Student: How does a nanobody grip a mostly flat surface, where glycines and hydrophobic side chains lie beside threonines and an aspartate?

Target, Exosporium protein C from Cohnella xylanilytica: MPVVLNYNATVVTPTVNGTSIPIPLAPGGVGVAAVVVNVPNSNQRFVEIKATVGLQGTSGIGGVLFVLFRDGVEIYRFRQDLLNGFNQYALVTLQAVDGNATVGPHTYTLGAQIQTPSSLVAAAVGPIDISATVIG

Starting nanobody, numbered sequentially rather than by an antibody scheme: DVQLQASGGGSVQAGGSLRLSCVASQNDISKYAVGWYRQVPGSQRERVALIVSVFTFYAGSVEGRFTISRDNAKNSIYLQMNNLKPEDSAVYYCRAVRGKEYWGQGTQVTVSS

Here is the predicted structure of the unmutated complex.
Amino acid sequence: MPVVLNYNATVVTPTVNGTSIPIPLAPGGVGVAAVVVNVPNSNQRFVEIKATVGLQGTSGIGGVLFVLFRDGVEIYRFRQDLLNGFNQYALVTLQAVDGNATVGPHTYTLGAQIQTPSSLVAAAVGPIDISATVIG
Amino acid sequence: DVQLQASGGGSVQAGGSLRLSCVASQNDISKYAVGWYRQVPGSQRERVALIVSVFTFYAGSVEGRFTISRDNAKNSIYLQMNNLKPEDSAVYYCRAVRGKEYWGQGTQVTVSS
Repeated sequence: MPVVLNYNATVVTPTVNGTSIPIPLAPGGVGVAAVVVNVPNSNQRFVEIKATVGLQGTSGIGGVLFVLFRDGVEIYRFRQDLLNGFNQYALVTLQAVDGNATVGPHTYTLGAQIQTPSSLVAAAVGPIDISATVIG
Repeated sequence: DVQLQASGGGSVQAGGSLRLSCVASQNDISKYAVGWYRQVPGSQRERVALIVSVFTFYAGSVEGRFTISRDNAKNSIYLQMNNLKPEDSAVYYCRAVRGKEYWGQGTQVTVSS
């Protein structure tokens, strides 16, 4: 029977329009959220990462790429398109499973960039949170 | 292997500024995740700022006051610290990671009220 071995979360803002983090075009990027979790010694362990990112596109269309890292190593890529061109809100929820974390503390970081070519102007406006749950 | 040398610490009054530098040698760190951490005696090291790929991340307690940057031509990482507070006093360490992690020797920052 798997159990929760540890947990941590970061809430950047719990509400829509609680922040405004412009998302640059590639090759630029911006950090959205990060969380540290300690992975205990266990025979079998996984880290489940969940995040919520509220987006707003104000003009244009394109795709927002989300990249998740463990300690600087990319583990997941996600894409959310904004295709209305006209003040579009989108709520992105993501989940990743990491079976490769070693014992000890690990930092999970979520970055965002707009894929090129694109006319999209967008920001992360909230809510924004990220959590890491160690299961084993 | 990477060798990191941190510098730029010192004493400053609250509200002041300092700039930390970290110079890497023996290997180019342009492709590494890099960052600054700090430690108060008796506590674990805490993350202050990271650059992972093109993305930057800050601890909430320093957001808006600290800026991390890197200069790949000089193989160097910087932390500009503005509006310093007594609670920012710590030993600051730079870190570079790409699979393996490497740490600099710390530099002391002391902020007096």

Tutor: It must cover the greasy parts while satisfying the polar groups it buries. Here the nanobody's CDR2 loop lies across the target's strands, with Thr56 hydrogen-bonding backbone to backbone with target Gly31. All these structures and outcomes are model predictions, untested by experiment.

Student: What do the binder mutations Ala33Phe and Phe55Gly do?

Tutor: Predicted binding is greatly reduced. Phe55 in CDR2 covers target Gly29, Val30, Val67, Phe69, Gly111 and Ala112, while CDR1's Ala33 grazes target Gly72. The mutant has no reliable pose; losing one ring or adding the other could be responsible.

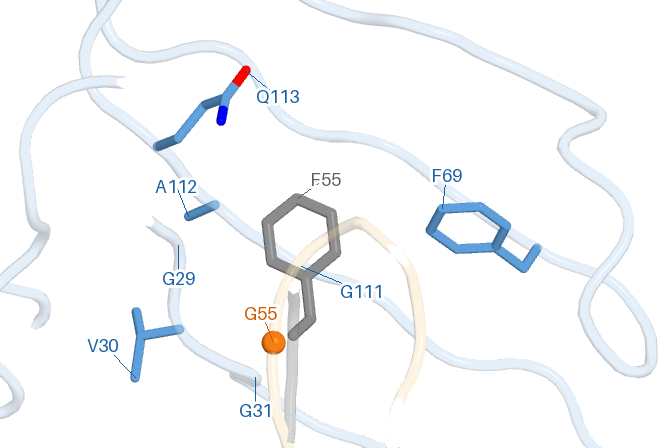
Phe55Gly on the earlier pose near target Val30 and Phe69, with the old side chain gray, the new orange and target residues blue. Each close-up shows one of several predicted models, with close polar atoms joined by dashes; the text goes by what most predictions agree on, which may be fewer bonds.

Student: And Phe55Ala with Val97Thr?

Tutor: This mutant is a far poorer predicted binder, with no settled placement. A methyl group probably cannot fill Phe55's space, though CDR3's Val97, which brushes target Asp71, also changes.

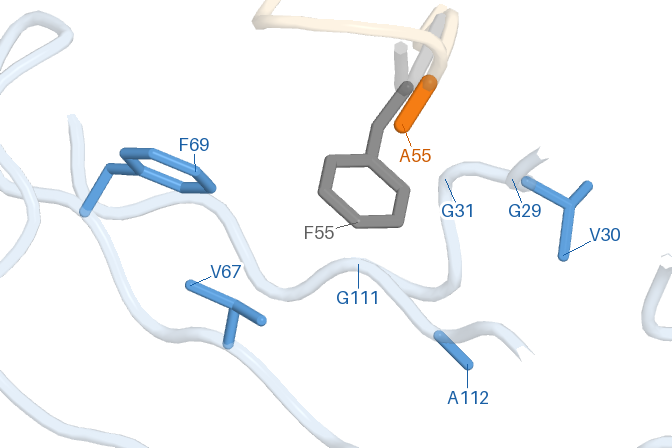
Phe55Ala on the earlier pose, near target Val30, Val67 and Phe69.

Student: What about larger rings, Leu50Phe and Phe55Trp?

Tutor: They underperform badly in silico. CDR2's Leu50 lightly touches target Thr107 and Thr109. Either enlargement might crowd the interface, but no dependable pose shows how.

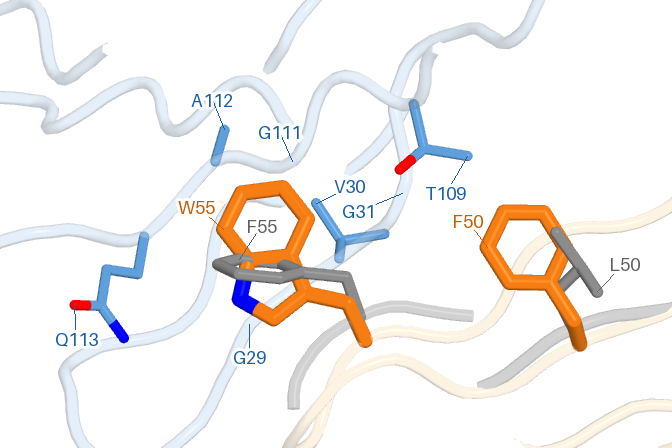
Phe55Trp and Leu50Phe on the earlier pose, near target Val30 and Thr109.

Student: Phe55Leu with Phe57Gln?

Tutor: By the model, this mutant is much less likely to bind, and its position is uncertain. Phe57 lies against target Gly31, Ala33, Thr109 and Leu110, so replacing both CDR2 rings plausibly sacrifices too much hydrophobic contact.

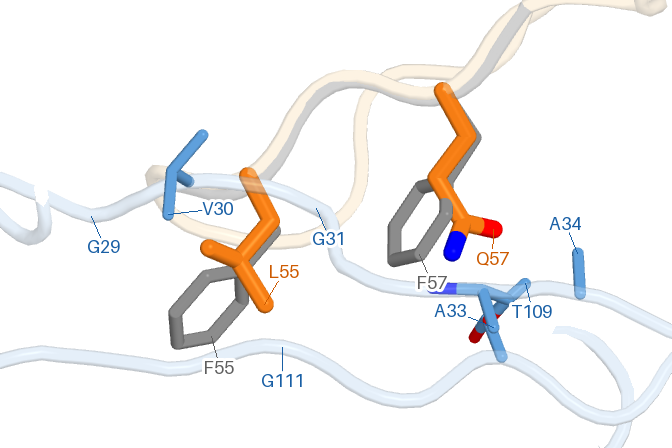
Phe55Leu and Phe57Gln on the earlier pose, near target Val30 and Ala33.

Student: Val52Asn with Phe55Trp?

Tutor: Expect a much weaker binder, again without a trustworthy pose. CDR2's Val52 rests on target Phe69 and Gly72, where an amide may lack partners. Tryptophan remains a suspect, but is not isolated.

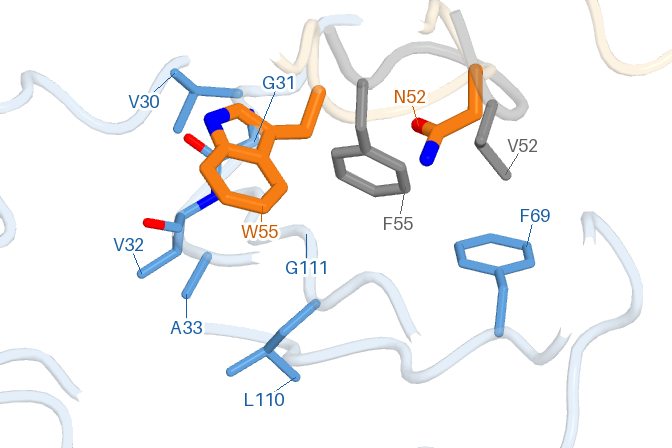
Phe55Trp and Val52Asn on the earlier pose, near target Val30 and Phe69.

Student: Phe57Leu with Gly99Asn?

Tutor: Predicted binding improves, and this becomes the working design. Leu57 keeps target Gly31 and Ala33, trading Thr109 and Leu110 for Ala34. In CDR3, Asn99 skims target Arg70, Val73 and Thr102, where glycine made no steady contact. Binder Leu50 now packs against target Thr109, and binder Arg98 hydrogen-bonds to target Gly72's backbone. Either mutation could be helping.

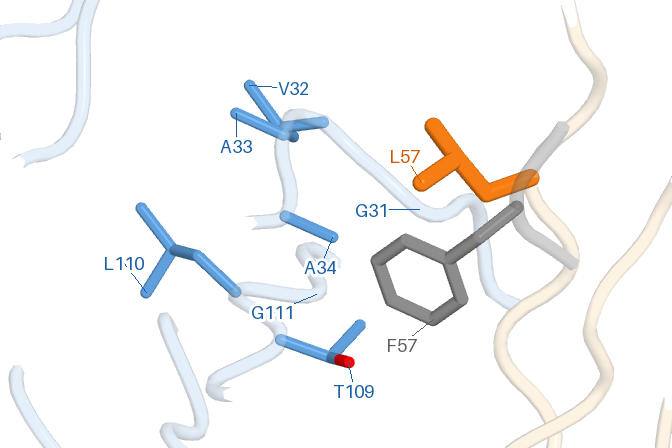
Phe57Leu beside target Gly31, Ala33 and Ala34.

Student: Val54Gln with Leu57Ile?

Tutor: It falls far below the working design in silico. CDR2's residue 54 shifts from target Gly28 to Pro27, and Ile57 loses target Ala34. Isoleucine branches nearer the backbone and may fit less well, but these small contact changes hardly explain the drop.

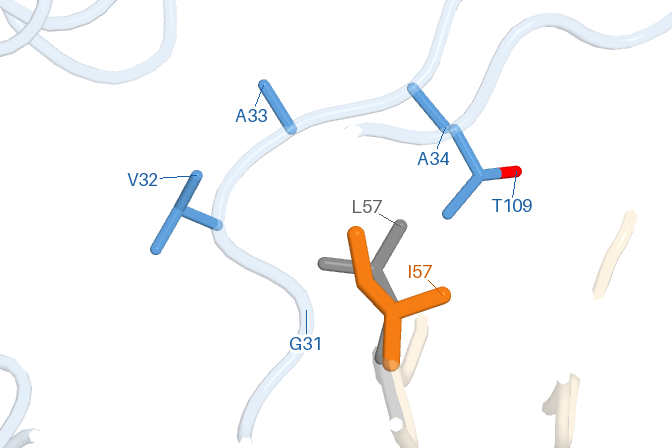
Leu57Ile beside target Gly31, Ala33 and Ala34.

Student: Ala33Phe with Arg95Leu?

Tutor: The model makes binding far less likely and finds no convincing pose. Binder Ala33 sits by target Asp71 and Gly72, and CDR3's Arg95 by Asp71 and Thr107. Added bulk and a lost positive charge could both be unwelcome near that aspartate.

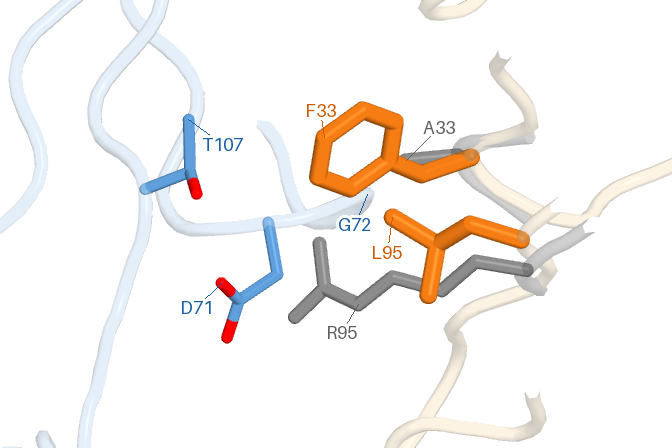
Ala33Phe and Arg95Leu on the earlier pose, near target Asp71, Gly72 and Thr107.

Student: Val54Gln with Val97Glu?

Tutor: This is a better predicted binder, so both carry forward. Glu97 keeps valine's contact with target Asp71 and hydrogen-bonds to target Thr107's side chain and backbone, apparently outweighing the nearby like charge. Binder Arg47, Arg95 and Asn99 gain hydrogen bonds to target Ala34, Thr107 and Asp71 respectively, while Leu57 leaves that Ala34. Gln54 only grazes the target, making glutamate the likelier contributor.

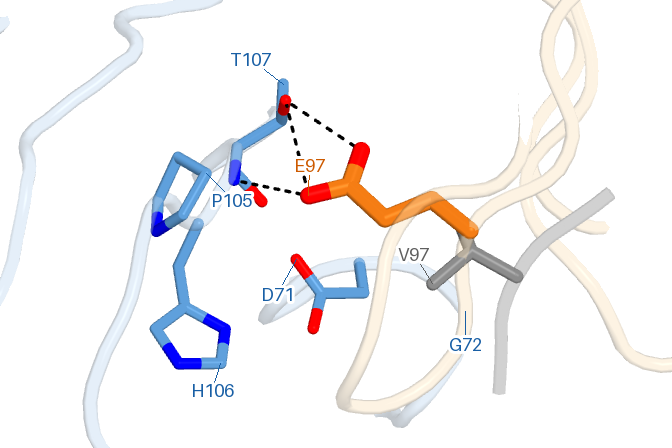
Val97Glu beside target Asp71, His106 and Thr107.

Student: Phe55His with Thr56Tyr?

Tutor: Predicted binding drops sharply, and no pose is credible. Histidine is more polar than Phe55 and probably suits its hydrophobic patch poorly. Tyrosine might also disturb residue 56's backbone bond to target Gly31.

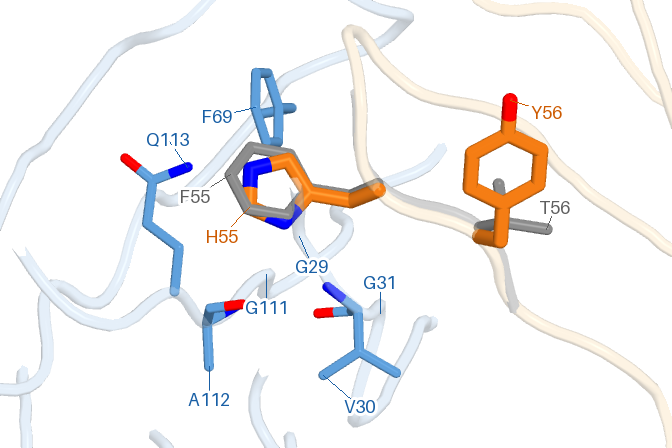
Phe55His and Thr56Tyr on the earlier pose, near target Val30, Gly31 and Phe69.

Student: Thr56Ile with Leu57Phe?

Tutor: The mutant is expected to be a far weaker binder. Ile56 keeps the bond to target Gly31, and Phe57 regains target Thr109 and Leu110 but leaves Ala33. Binder Ala33, Arg47 and Leu50 lose target Asp71, Ala34 and Thr109 respectively. The ring may displace Leu50, though isoleucine could share the blame.

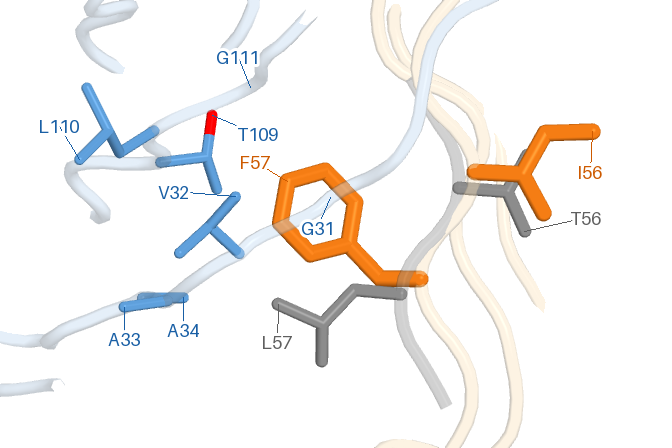
Leu57Phe and Thr56Ile near target Gly31, Thr109 and Leu110.

Student: Ala33Asn with Asn99Lys?

Tutor: It underperforms heavily in silico and cannot be placed reliably. Binder Ala33 nestles against target Asp71, and Asn99 makes backbone hydrogen bonds with target Asp71 and Thr102. Larger side chains may upset that close fit, despite lysine's complementary charge.

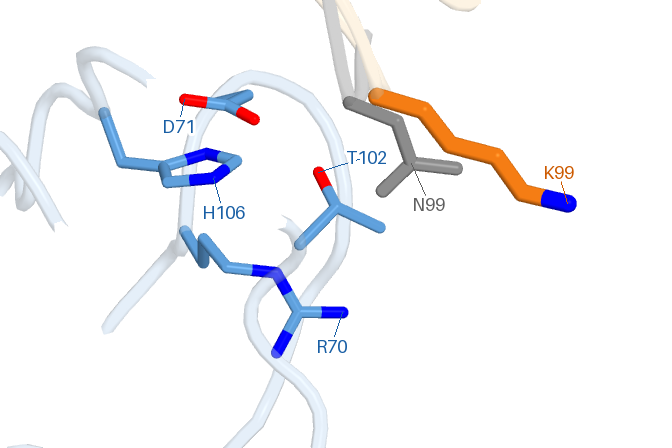
Asn99Lys on the earlier pose, near target Asp71 and Thr102.

Student: Tyr32Phe with Leu57Tyr?

Tutor: This is a much poorer predicted binder, lacking a clear pose. CDR1's Tyr32 only brushes target Gly72, so I suspect the bulky phenol replacing Leu57 over target Gly31 and Ala33, though the lost hydroxyl could matter.

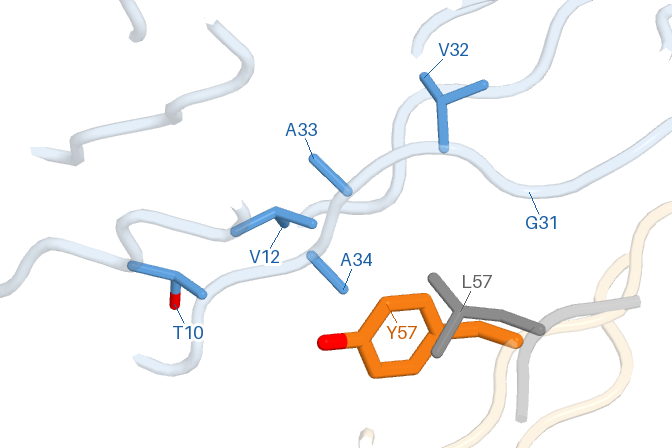
Leu57Tyr near target Gly31, Ala33 and Ala34.

Student: Val34Ala with Ser53Lys?

Tutor: It outperforms the working design in silico and replaces it. CDR1's residue 34 makes no steady target contact either way, and CDR2's Lys53 lies on target Phe69, as serine did. Binder Glu97 gains packing against target His106 and Thr107, and Asn99 against Thr102, but binder Arg47, Arg95 and Arg98 lose hydrogen bonds. The contacts leave the gain unexplained.

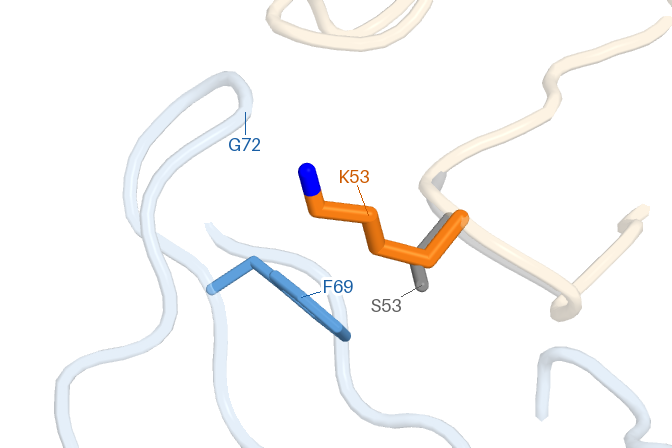
Ser53Lys beside target Phe69 and Gly72.

Student: Leu50Phe with Asn99Tyr?

Tutor: Predicted binding is reduced by a wide margin. Phe50 adds target Thr107 to Thr109, but Tyr99 loses the bond to target Asp71 and the packing on Thr102. Binder Glu97 stops packing against target His106 and Thr107, and Arg98 leaves target Val73. The rings may push CDR3 out of place.

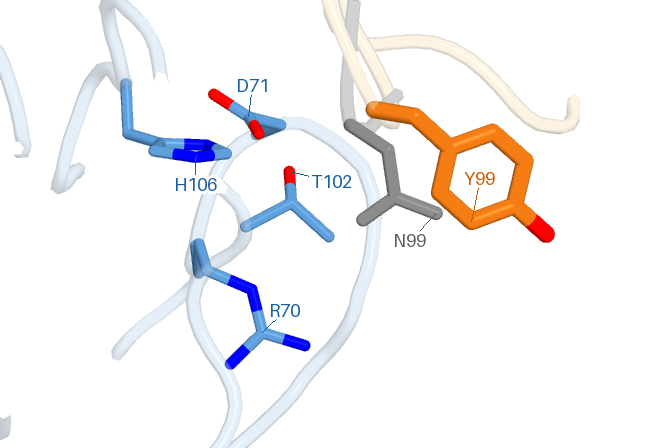
Asn99Tyr near target Asp71, Thr102 and His106.

Student: Glu97Thr with Asn99Asp?

Tutor: The model rates it less likely to bind. Thr97 relieves the repulsion and hydrogen-bonds to target Asp71, but loses His106 and Thr107. Asp99 puts a negative charge back beside target Asp71 and loses Thr102. Binder Arg95's restored bond to target Thr107 apparently cannot compensate.

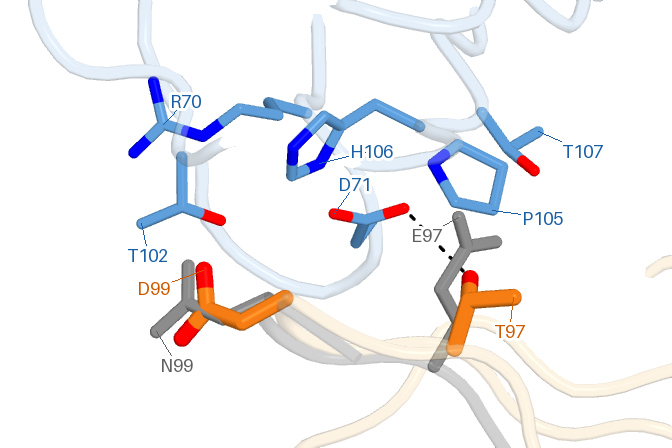
Glu97Thr and Asn99Asp near target Asp71, Thr102 and Thr107.

Student: Which design is best overall?

Tutor: The one carrying Val34Ala, Ser53Lys, Val54Gln, Phe57Leu, Val97Glu and Gly99Asn. It has a confidently modelled interface and is expected to be a far stronger binder than the start.

Final nanobody: DVQLQASGGGSVQAGGSLRLSCVASQNDISKYAAGWYRQVPGSQRERVALIVKQFTLYAGSVEGRFTISRDNAKNSIYLQMNNLKPEDSAVYYCRAERNKEYWGQGTQVTVSS

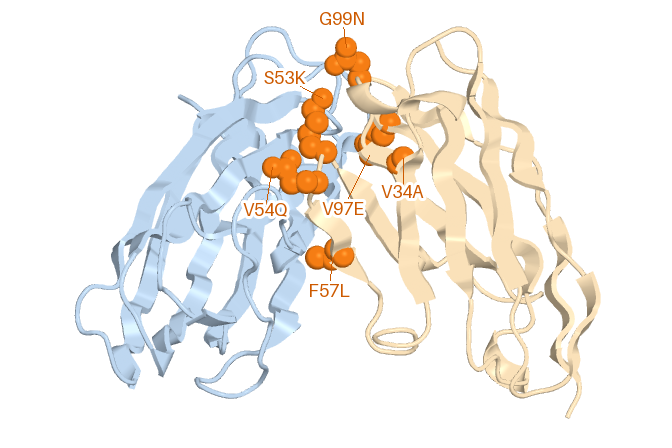
The final complex, with the target pale blue, the binder pale orange and side chains that differ from the start as orange spheres.

Student: So what does this target want?

Tutor: Mutations came in pairs, so individual preferences are inferences. In CDR2, the predictions favor Phe55 on the patch around target Val30, Val67 and Phe69, and residue 56's backbone bonded to target Gly31. Moderately sized aliphatic side chains suit the flanks: binder Leu50 and Val52 on target Thr109, and Leu57 on target Gly31 and Ala33.

In CDR3 they favor polar partners: Glu97 reaching target Thr107, and neutral Asn99 beside target Asp71 and Thr102. They argue against replacing Phe55, enlarging binder Ala33, or putting aromatic rings at binder positions 50, 57 and 99.